# Designing a minibinder against kinesin light chain

The target is a kinesin light chain sequence from Rotaria: MLHERHPNQATTCSDIGDVHRLMGDYKKAIAFHQKALNIQENIESNPLECATTYTNLGETYREMKDYSTALTYLKKGLQIRENKLPKNHPDLAVMYHALAKLYLATHEYSMVMKNIQQAVEIAQEKLPSNHPHFSAYKETFEEIRKKL

The starting design is a 94-residue minibinder: MKLEAVKEAFALLADLFKEYIGKEKLVKGMPKILIRQFLYYLNKGILTKEEAKEFHKLIKKGYREIFEKKGDKKAAKKFEKIFDKEFEKILKSV

The predicted pose of the binder on its target:
Amino acid sequence: MLHERHPNQATTCSDIGDVHRLMGDYKKAIAFHQKALNIQENIESNPLECATTYTNLGETYREMKDYSTALTYLKKGLQIRENKLPKNHPDLAVMYHALAKLYLATHEYSMVMKNIQQAVEIAQEKLPSNHPHFSAYKETFEEIRKKL
Amino acid sequence: MKLEAVKEAFALLADLFKEYIGKEKLVKGMPKILIRQFLYYLNKGILTKEEAKEFHKLIKKGYREIFEKKGDKKAAKKFEKIFDKEFEKILKSV
Repeated sequence: MLHERHPNQATTCSDIGDVHRLMGDYKKAIAFHQKALNIQENIESNPLECATTYTNLGETYREMKDYSTALTYLKKGLQIRENKLPKNHPDLAVMYHALAKLYLATHEYSMVMKNIQQAVEIAQEKLPSNHPHFSAYKETFEEIRKKL
Repeated sequence: MKLEAVKEAFALLADLFKEYIGKEKLVKGMPKILIRQFLYYLNKGILTKEEAKEFHKLIKKGYREIFEKKGDKKAAKKFEKIFDKEFEKILKSV
């Protein structure tokens, strides 16, 4: 039993990581998100919490312009969510949008379109038209349209 | 013991805020991060509403002191306005 690592320790590490990422200290941001992941792996935790941490790592590496590492982490988060969630779940749309943003940064425009279309399709089915995520997906779609 | 862990978590965030003091992104962002922690503690039953209110007062005083040392009253008011507003929202939601 590994209860000596409290869930609030993982949450605290994640919050500290987000502060460092917001301030551009990506080395420290990665260290704290990895610490959160280690806590989550040592407790019988919901795999979806690990998926969130993988997403945070992916977003951090994308901001660092380390796109190959970013892709690795985003795919890990996507795999967990695909295994645990229905195909039309809104949290999958979040992953497709994160991937679309990554592929946009790497100029892989066909992959952007594939992923943003999946995110929009889920949003049209599952989210109200005024949902903030729907607005974000539309912004990314307009960004790729400018590049074509 | 649970209250000591809560105190330490907030103290770590305050120390981090001191290292980045004067950054506009953090003046706006830190209240939201603090409120995420309060919501977590309330939903998990780690803090009661009364304990959360006491921590809210103490944390606000601590950040006010940080801003006073820097001499930035405008940033202090902005921080406190966001922090108070978001704190009241989560008290109503739990």

All structures and outcomes here are computed predictions, not laboratory measurements.

## Round 1

The binder's Met30, which rests on target Val19, becomes Arg, and its Ile33, which lies against target Asp15, becomes Leu. Swapped into the starting design, the pair severely impairs predicted binding and is discarded.

The binder can no longer be placed reliably on the target. Putting a charge against nonpolar Val19 is a plausible cause, but the two substitutions cannot be separated.

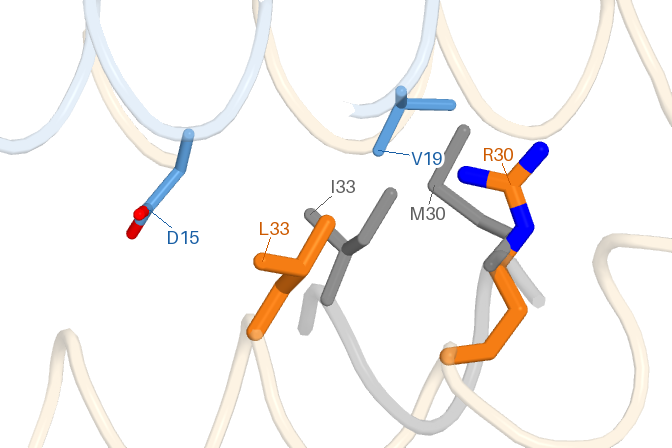
Met30 to Arg and Ile33 to Leu near target Asp15 and Val19, with old side chains gray, new ones orange and target residues blue. Dashes in these pictures mark polar contacts in a single prediction; the text goes by what most predictions agree on, which may be fewer bonds.

## Round 2

The substitutions are Leu12 to Glu, Leu16 to Ala and Gln37 to Arg. In helix 1, Leu12 grazes target Ile16, and Leu16 covers target Ile16, Val19 and His20. In helix 2, Gln37 hydrogen-bonds to target Thr12. Predicted affinity goes up, and all three are kept.

Glu12 meets target Thr12, while Ala16 retains the Val19 contact. Arg37 hydrogen-bonds to the target's Thr12 and Thr11 backbone and forms a salt bridge with its Asp15. These polar contacts may help, though no single substitution can take the credit.

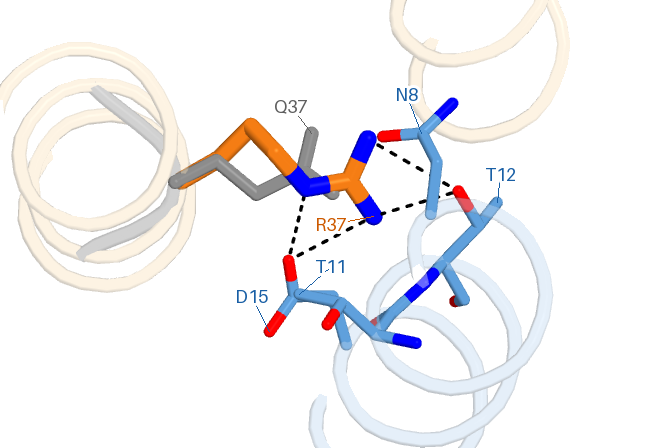
Gln37 to Arg near target Thr11, Thr12 and Asp15, with the old binder laid onto the new pose.

## Round 3

Binder Ala5 only brushes target Asn8, while Glu12 rests on target Thr12. Were the binder to take on Ala5 to Glu and Glu12 to Leu, the expected result would be improved binding. Both are carried forward.

Glu5 lightly touches target Gln9, and the restored Leu12 settles against target Arg5, Pro7 and Thr12, where the proline ring may favor a nonpolar partner. The gain comes even though binder Arg37 loses its hydrogen bonds to both threonines.

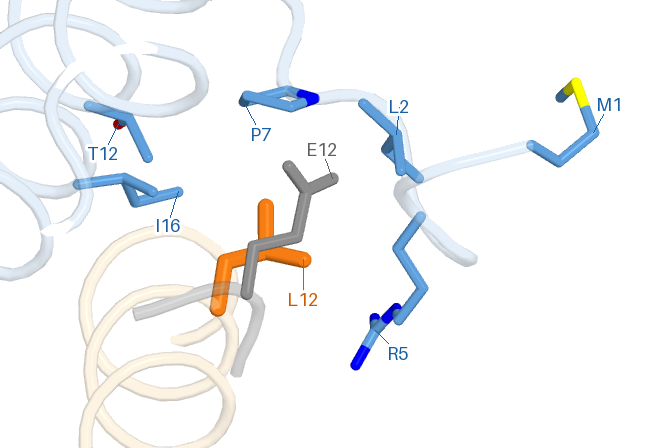
Glu12 to Leu near target Arg5, Pro7, Thr12 and Ile16.

## Round 4

This round combines Tyr20 to Pro, Arg36 to Leu and Tyr40 to Lys. Tyr20 lies across target Val19, His20 and Met23, hydrogen-bonding to the histidine. Arg36 forms salt bridges with target Asp15 and Asp18, and Tyr40 contacts target Thr11. The predicted effect on binding is strongly unfavorable, and the set is dropped.

No dependable arrangement of the complex emerges. Proline may distort helix 1, and leucine cannot pair with the acids, so several losses probably add up.

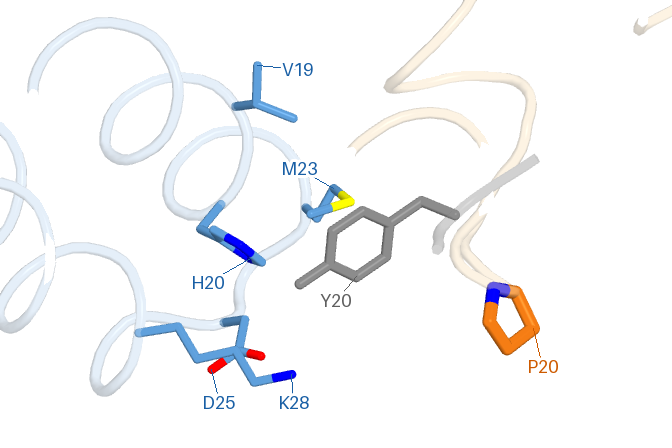
Tyr20 to Pro near target Val19, His20 and Met23.

## Round 5

Arg37 to Gln reverts a binder residue that touches target Thr11 and pairs with target Asp15. This variant is predicted to bind more weakly than the best design so far, so Arg37 stays.

Gln37 only skims target Thr11, Thr12 and Asp15, and binder Ala16 loses contact with target Ile16. Glutamine appears to engage this patch too loosely.

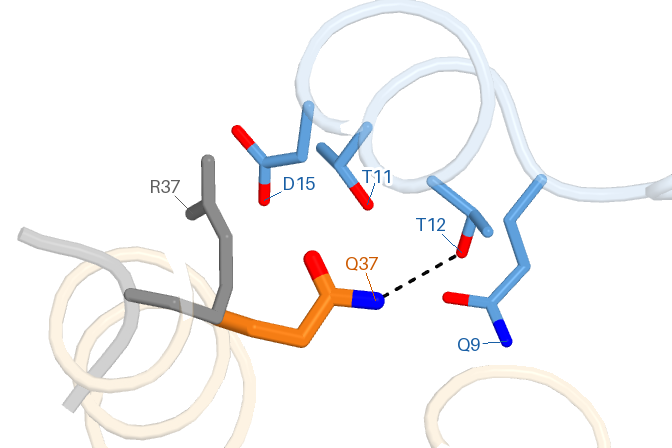
Arg37 to Gln near target Thr11, Thr12 and Asp15.

## Round 6

Glu19 to Lys reverses the charge of a helix 1 residue that forms a salt bridge with target Lys28. In the prediction, it leaves the binder about as sticky as before, and Glu19 is retained.

Lys19 now sits close to a like charge, with little apparent penalty. The salt bridge probably contributes little, as is common when water can reach an ion pair.

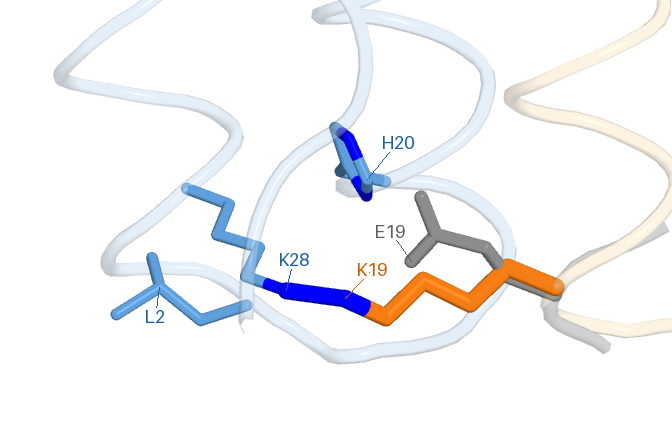
Glu19 to Lys near target His20 and Lys28.

## Round 7

Ala16 to Tyr and Lys25 to Trp enlarge two binder residues. Ala16 sits against target Ile16 and Val19, while Lys25 grazes target Leu22 and Met23. Introduced into the best design so far, the pair impairs modelled binding and is not kept.

Tyr16 reaches target Ile16, His20 and Phe32, hydrogen-bonding to the histidine, and Trp25 covers target Val19 and Met23. However, the binder shifts: its Phe17 gains contacts while its Leu12, Glu19 and Tyr20 lose some. The added bulk may disturb the overall fit.

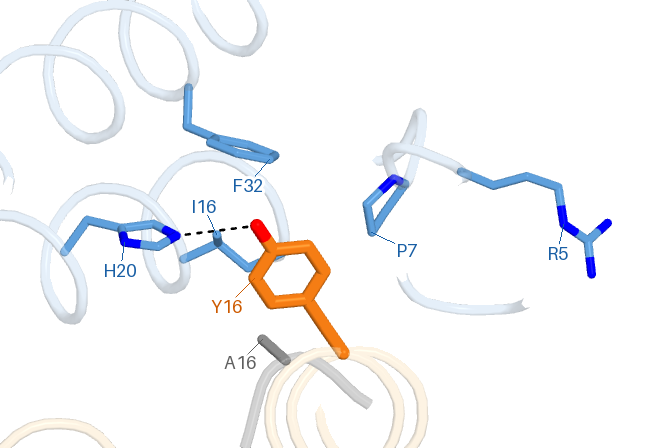
Ala16 to Tyr near target Ile16, His20 and Phe32, with the old binder laid onto the new pose.

## Round 8

The substitutions are Phe17 to Tyr, Leu26 to Gln and Arg37 to Tyr. Phe17 brushes target Val19, Leu26 rests on target Met23, and Arg37 engages target Thr11 and Asp15. Computed affinity falls sharply, and none is adopted.

The binder's placement becomes uncertain, leaving no new contacts to interpret. Extra polarity beside nonpolar target residues could be responsible, as could the ring at position 37.

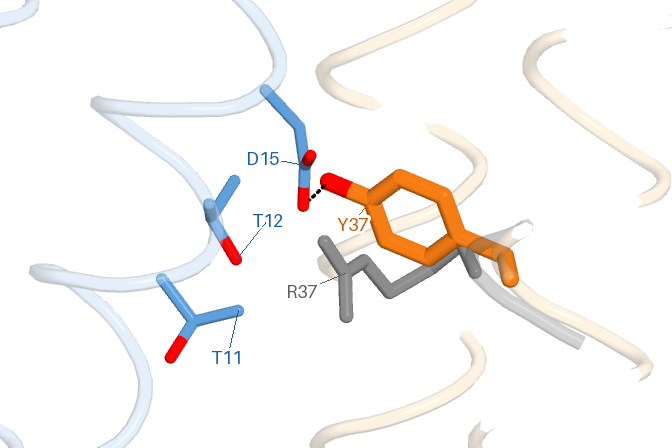
Arg37 to Tyr near target Thr11, Thr12 and Asp15.

## Round 9

The binder's own Asp15 has no steady target contact, its Gly29 grazes target Leu22, and its Arg36 bridges target Asp15 and Asp18. With Asp15 to Tyr, Gly29 to Phe and Arg36 to Phe, the expected result would be weaker binding, so all are set aside.

Tyr15 finds no lasting partner, Phe29 meets target Leu22, and Phe36 lies against target Pro132 and His133. Binder Tyr40 leaves target Thr11, and binder Glu19 approaches the like charge of target Asp25. The new packing probably fails to repay the lost salt bridges.

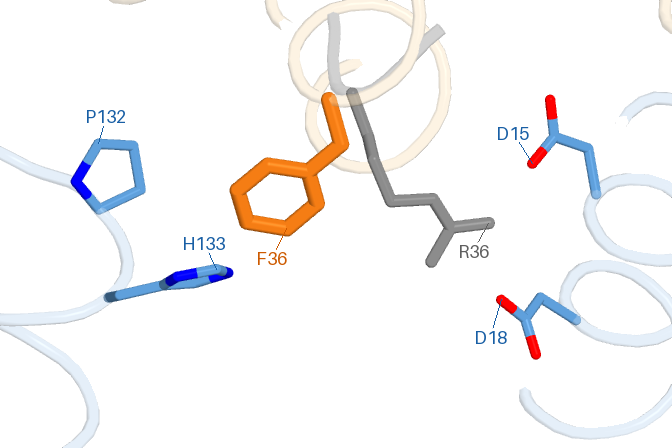
Arg36 to Phe near target Asp15, Asp18, Pro132 and His133.

## Round 10

Glu5 to Ala and Glu19 to Asp shorten two helix 1 side chains, the first brushing target Gln9 and the second paired with target Lys28. The predicted effect on binding is unfavorable, and both glutamates stay.

Ala5 has no steady contact, and Asp19 gives up the salt bridge, just reaching target His20. Since round 6 suggests that bridge is dispensable, suspicion falls on position 5, though this round does not isolate it.

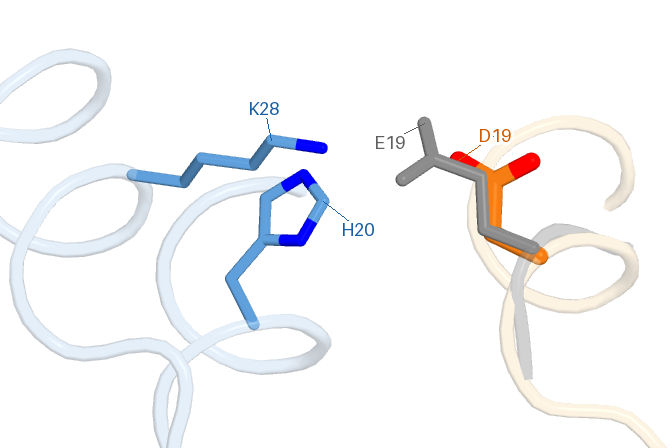
Glu19 to Asp near target His20 and Lys28.

## Round 11

Arg37 to Glu alters the residue touching target Thr11 and Asp15, while Leu58 to Glu alters a helix 3 residue with no steady target contact. This variant is predicted to bind about as strongly as the best design so far, which it does not replace.

Glu37 lies near the like charge of target Asp15 but touches and hydrogen-bonds to target Thr12. Binder Leu26 gains some packing, while binder Leu12 and Ala16 lose some. The new contacts may offset the lost salt bridge, so a positive charge at position 37 seems not to be essential.

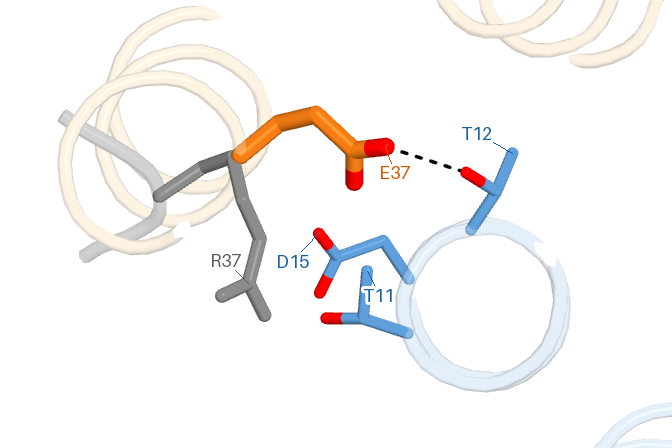
Arg37 to Glu near target Thr11, Thr12 and Asp15.

## Round 12

Arg37 to Tyr now comes alone, again replacing the partner of target Thr11 and Asp15. It renders the modelled binder far less sticky and is rejected.

No reliable binding position is found, so this substitution would suffice to explain round 8. A rigid ring may fit poorly where flexible arginine and glutamate can both make polar contacts.

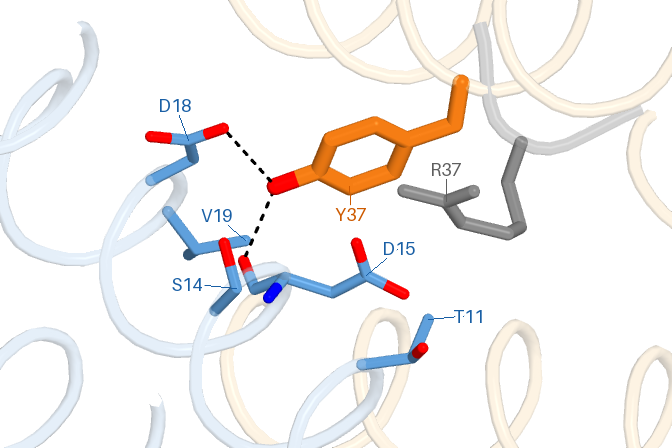
Arg37 to Tyr near target Thr11, Ser14, Asp15 and Asp18.

## Round 13

Arg36 to Lys keeps the positive charge that faces target Asp15 and Asp18 from helix 2. Swapped into the best design so far, it boosts predicted binding and is carried forward.

Lys36 makes the same salt bridges, so the contacts do not explain the gain. Its more compact charged group may simply fit the acids better.

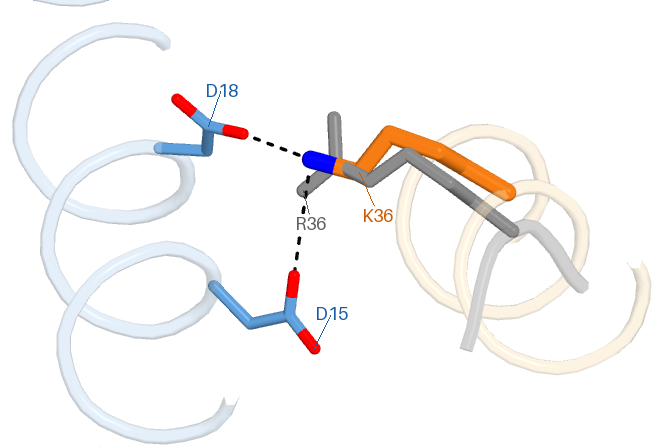
Arg36 to Lys near target Asp15 and Asp18.

## Round 14

Glu19 to His replaces the partner of target Lys28, and Leu26 to Lys replaces a side chain resting on target Met23. Predicted affinity drops steeply, and neither is kept.

His19 hydrogen-bonds to target Lys28, while Lys26 touches target Leu22 and Met23 and hydrogen-bonds to the Leu22 backbone. The binder's Phe17, Tyr20 and Ile33 gain contacts, but its Lys23 leaves target Met23, and its Arg37 and Tyr40 leave target Thr11. Because position 19 tolerates lysine, the new charge at position 26 is the likelier cause.

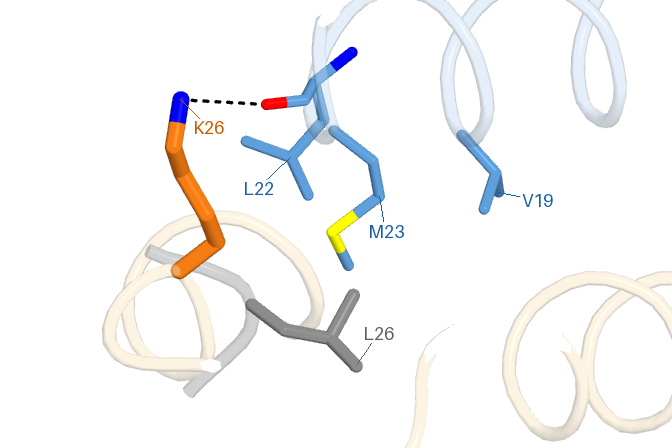
Leu26 to Lys near target Val19, Leu22 and Met23.

## Round 15

Binder Glu5 makes only glancing contact with target Gln9. Were the binder to take on Glu5 to Leu, the expected result would be weaker binding, so Glu5 remains.

Leu5 has no steady contact, a small change that hardly explains the outcome. Glutamate may help through longer-range electrostatics or by stabilizing the start of helix 1, either of which would also fit rounds 3 and 10.

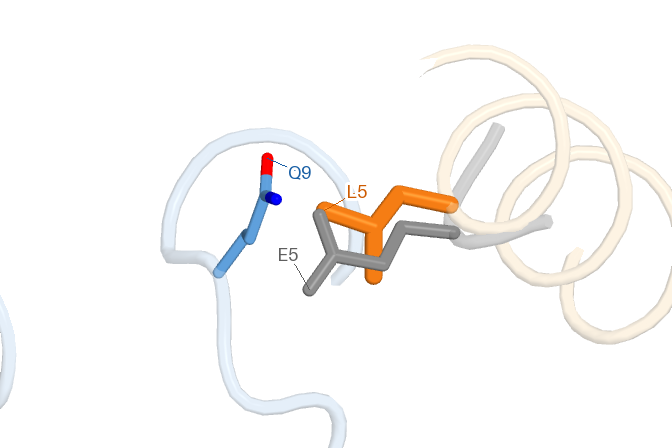
Glu5 to Leu near target Gln9.

## Round 16

Ala9 to Ile enlarges a helix 1 residue that grazes target Thr12, and Lys23 to Arg alters a loop residue lying on target Met23. The predicted effect on binding is strongly unfavorable, and both are discarded.

Ile9 now sits against Thr12, and Arg23 keeps the Met23 contact. However, binder Leu12 loses target Pro7, and binder Arg37 and Tyr40 lose target Thr11. The branched isoleucine may act as a wedge, although Arg23 could also contribute.

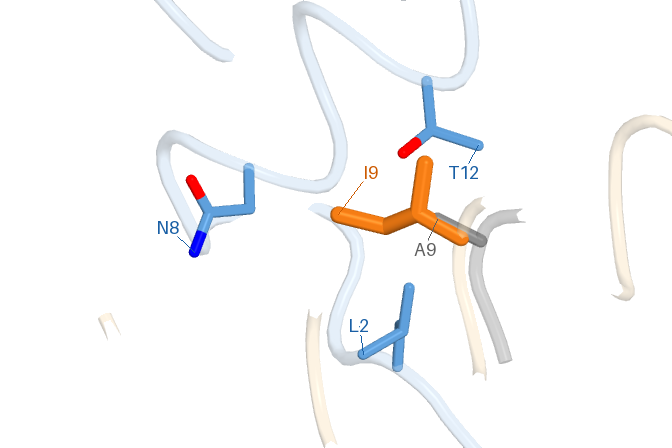
Ala9 to Ile near target Leu2, Asn8 and Thr12.

## The final design

The best design overall comes from round 13. It differs from the start by Ala5 to Glu, Leu16 to Ala, Arg36 to Lys and Gln37 to Arg. Its interface is confidently modelled, and it is predicted to bind far better than the starting design.

Final sequence: MKLEEVKEAFALLADAFKEYIGKEKLVKGMPKILIKRFLYYLNKGILTKEEAKEFHKLIKKGYREIFEKKGDKKAAKKFEKIFDKEFEKILKSV

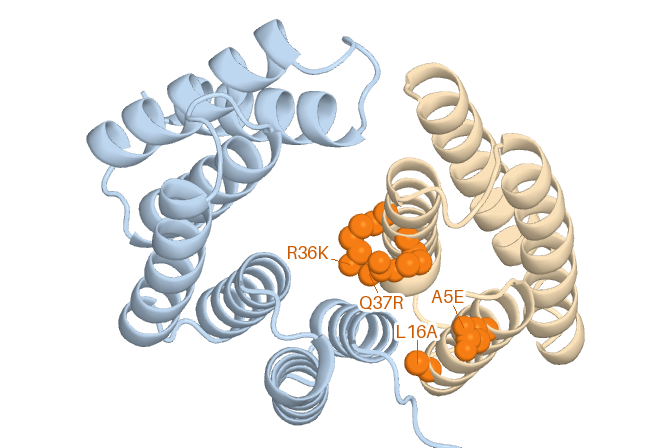
The whole final complex, with the target pale blue, the binder pale orange and side chains that differ from the start as orange spheres.

## What this target wants from a binder

The predictions favor nonpolar cover for the target's Pro7, Ile16, Val19 and Met23, supplied by binder Leu12, Leu13, Ala16, Leu26, Met30 and Ile33. Binder Tyr20 extends this surface and hydrogen-bonds to target His20.

Opposite target Asp15 and Asp18, they favor a positive charge at binder position 36, with lysine ahead of arginine. Position 37 suits a flexible side chain that makes a definite polar contact: arginine outperforms glutamine, while glutamate, tried only with another substitution, does about as well as arginine. Glutamate is preferred at position 5, whereas position 19 accepts either charge.

They argue most directly against tyrosine at position 37. Combined substitutions also suggest avoiding bulk at positions 9 and 16, proline at 20, positive charge at 26 and 30, and nonpolar residues at 36. Extra contacts alone do not ensure better predicted binding, particularly when binder Arg37 or Tyr40 loses its hold on target Thr11.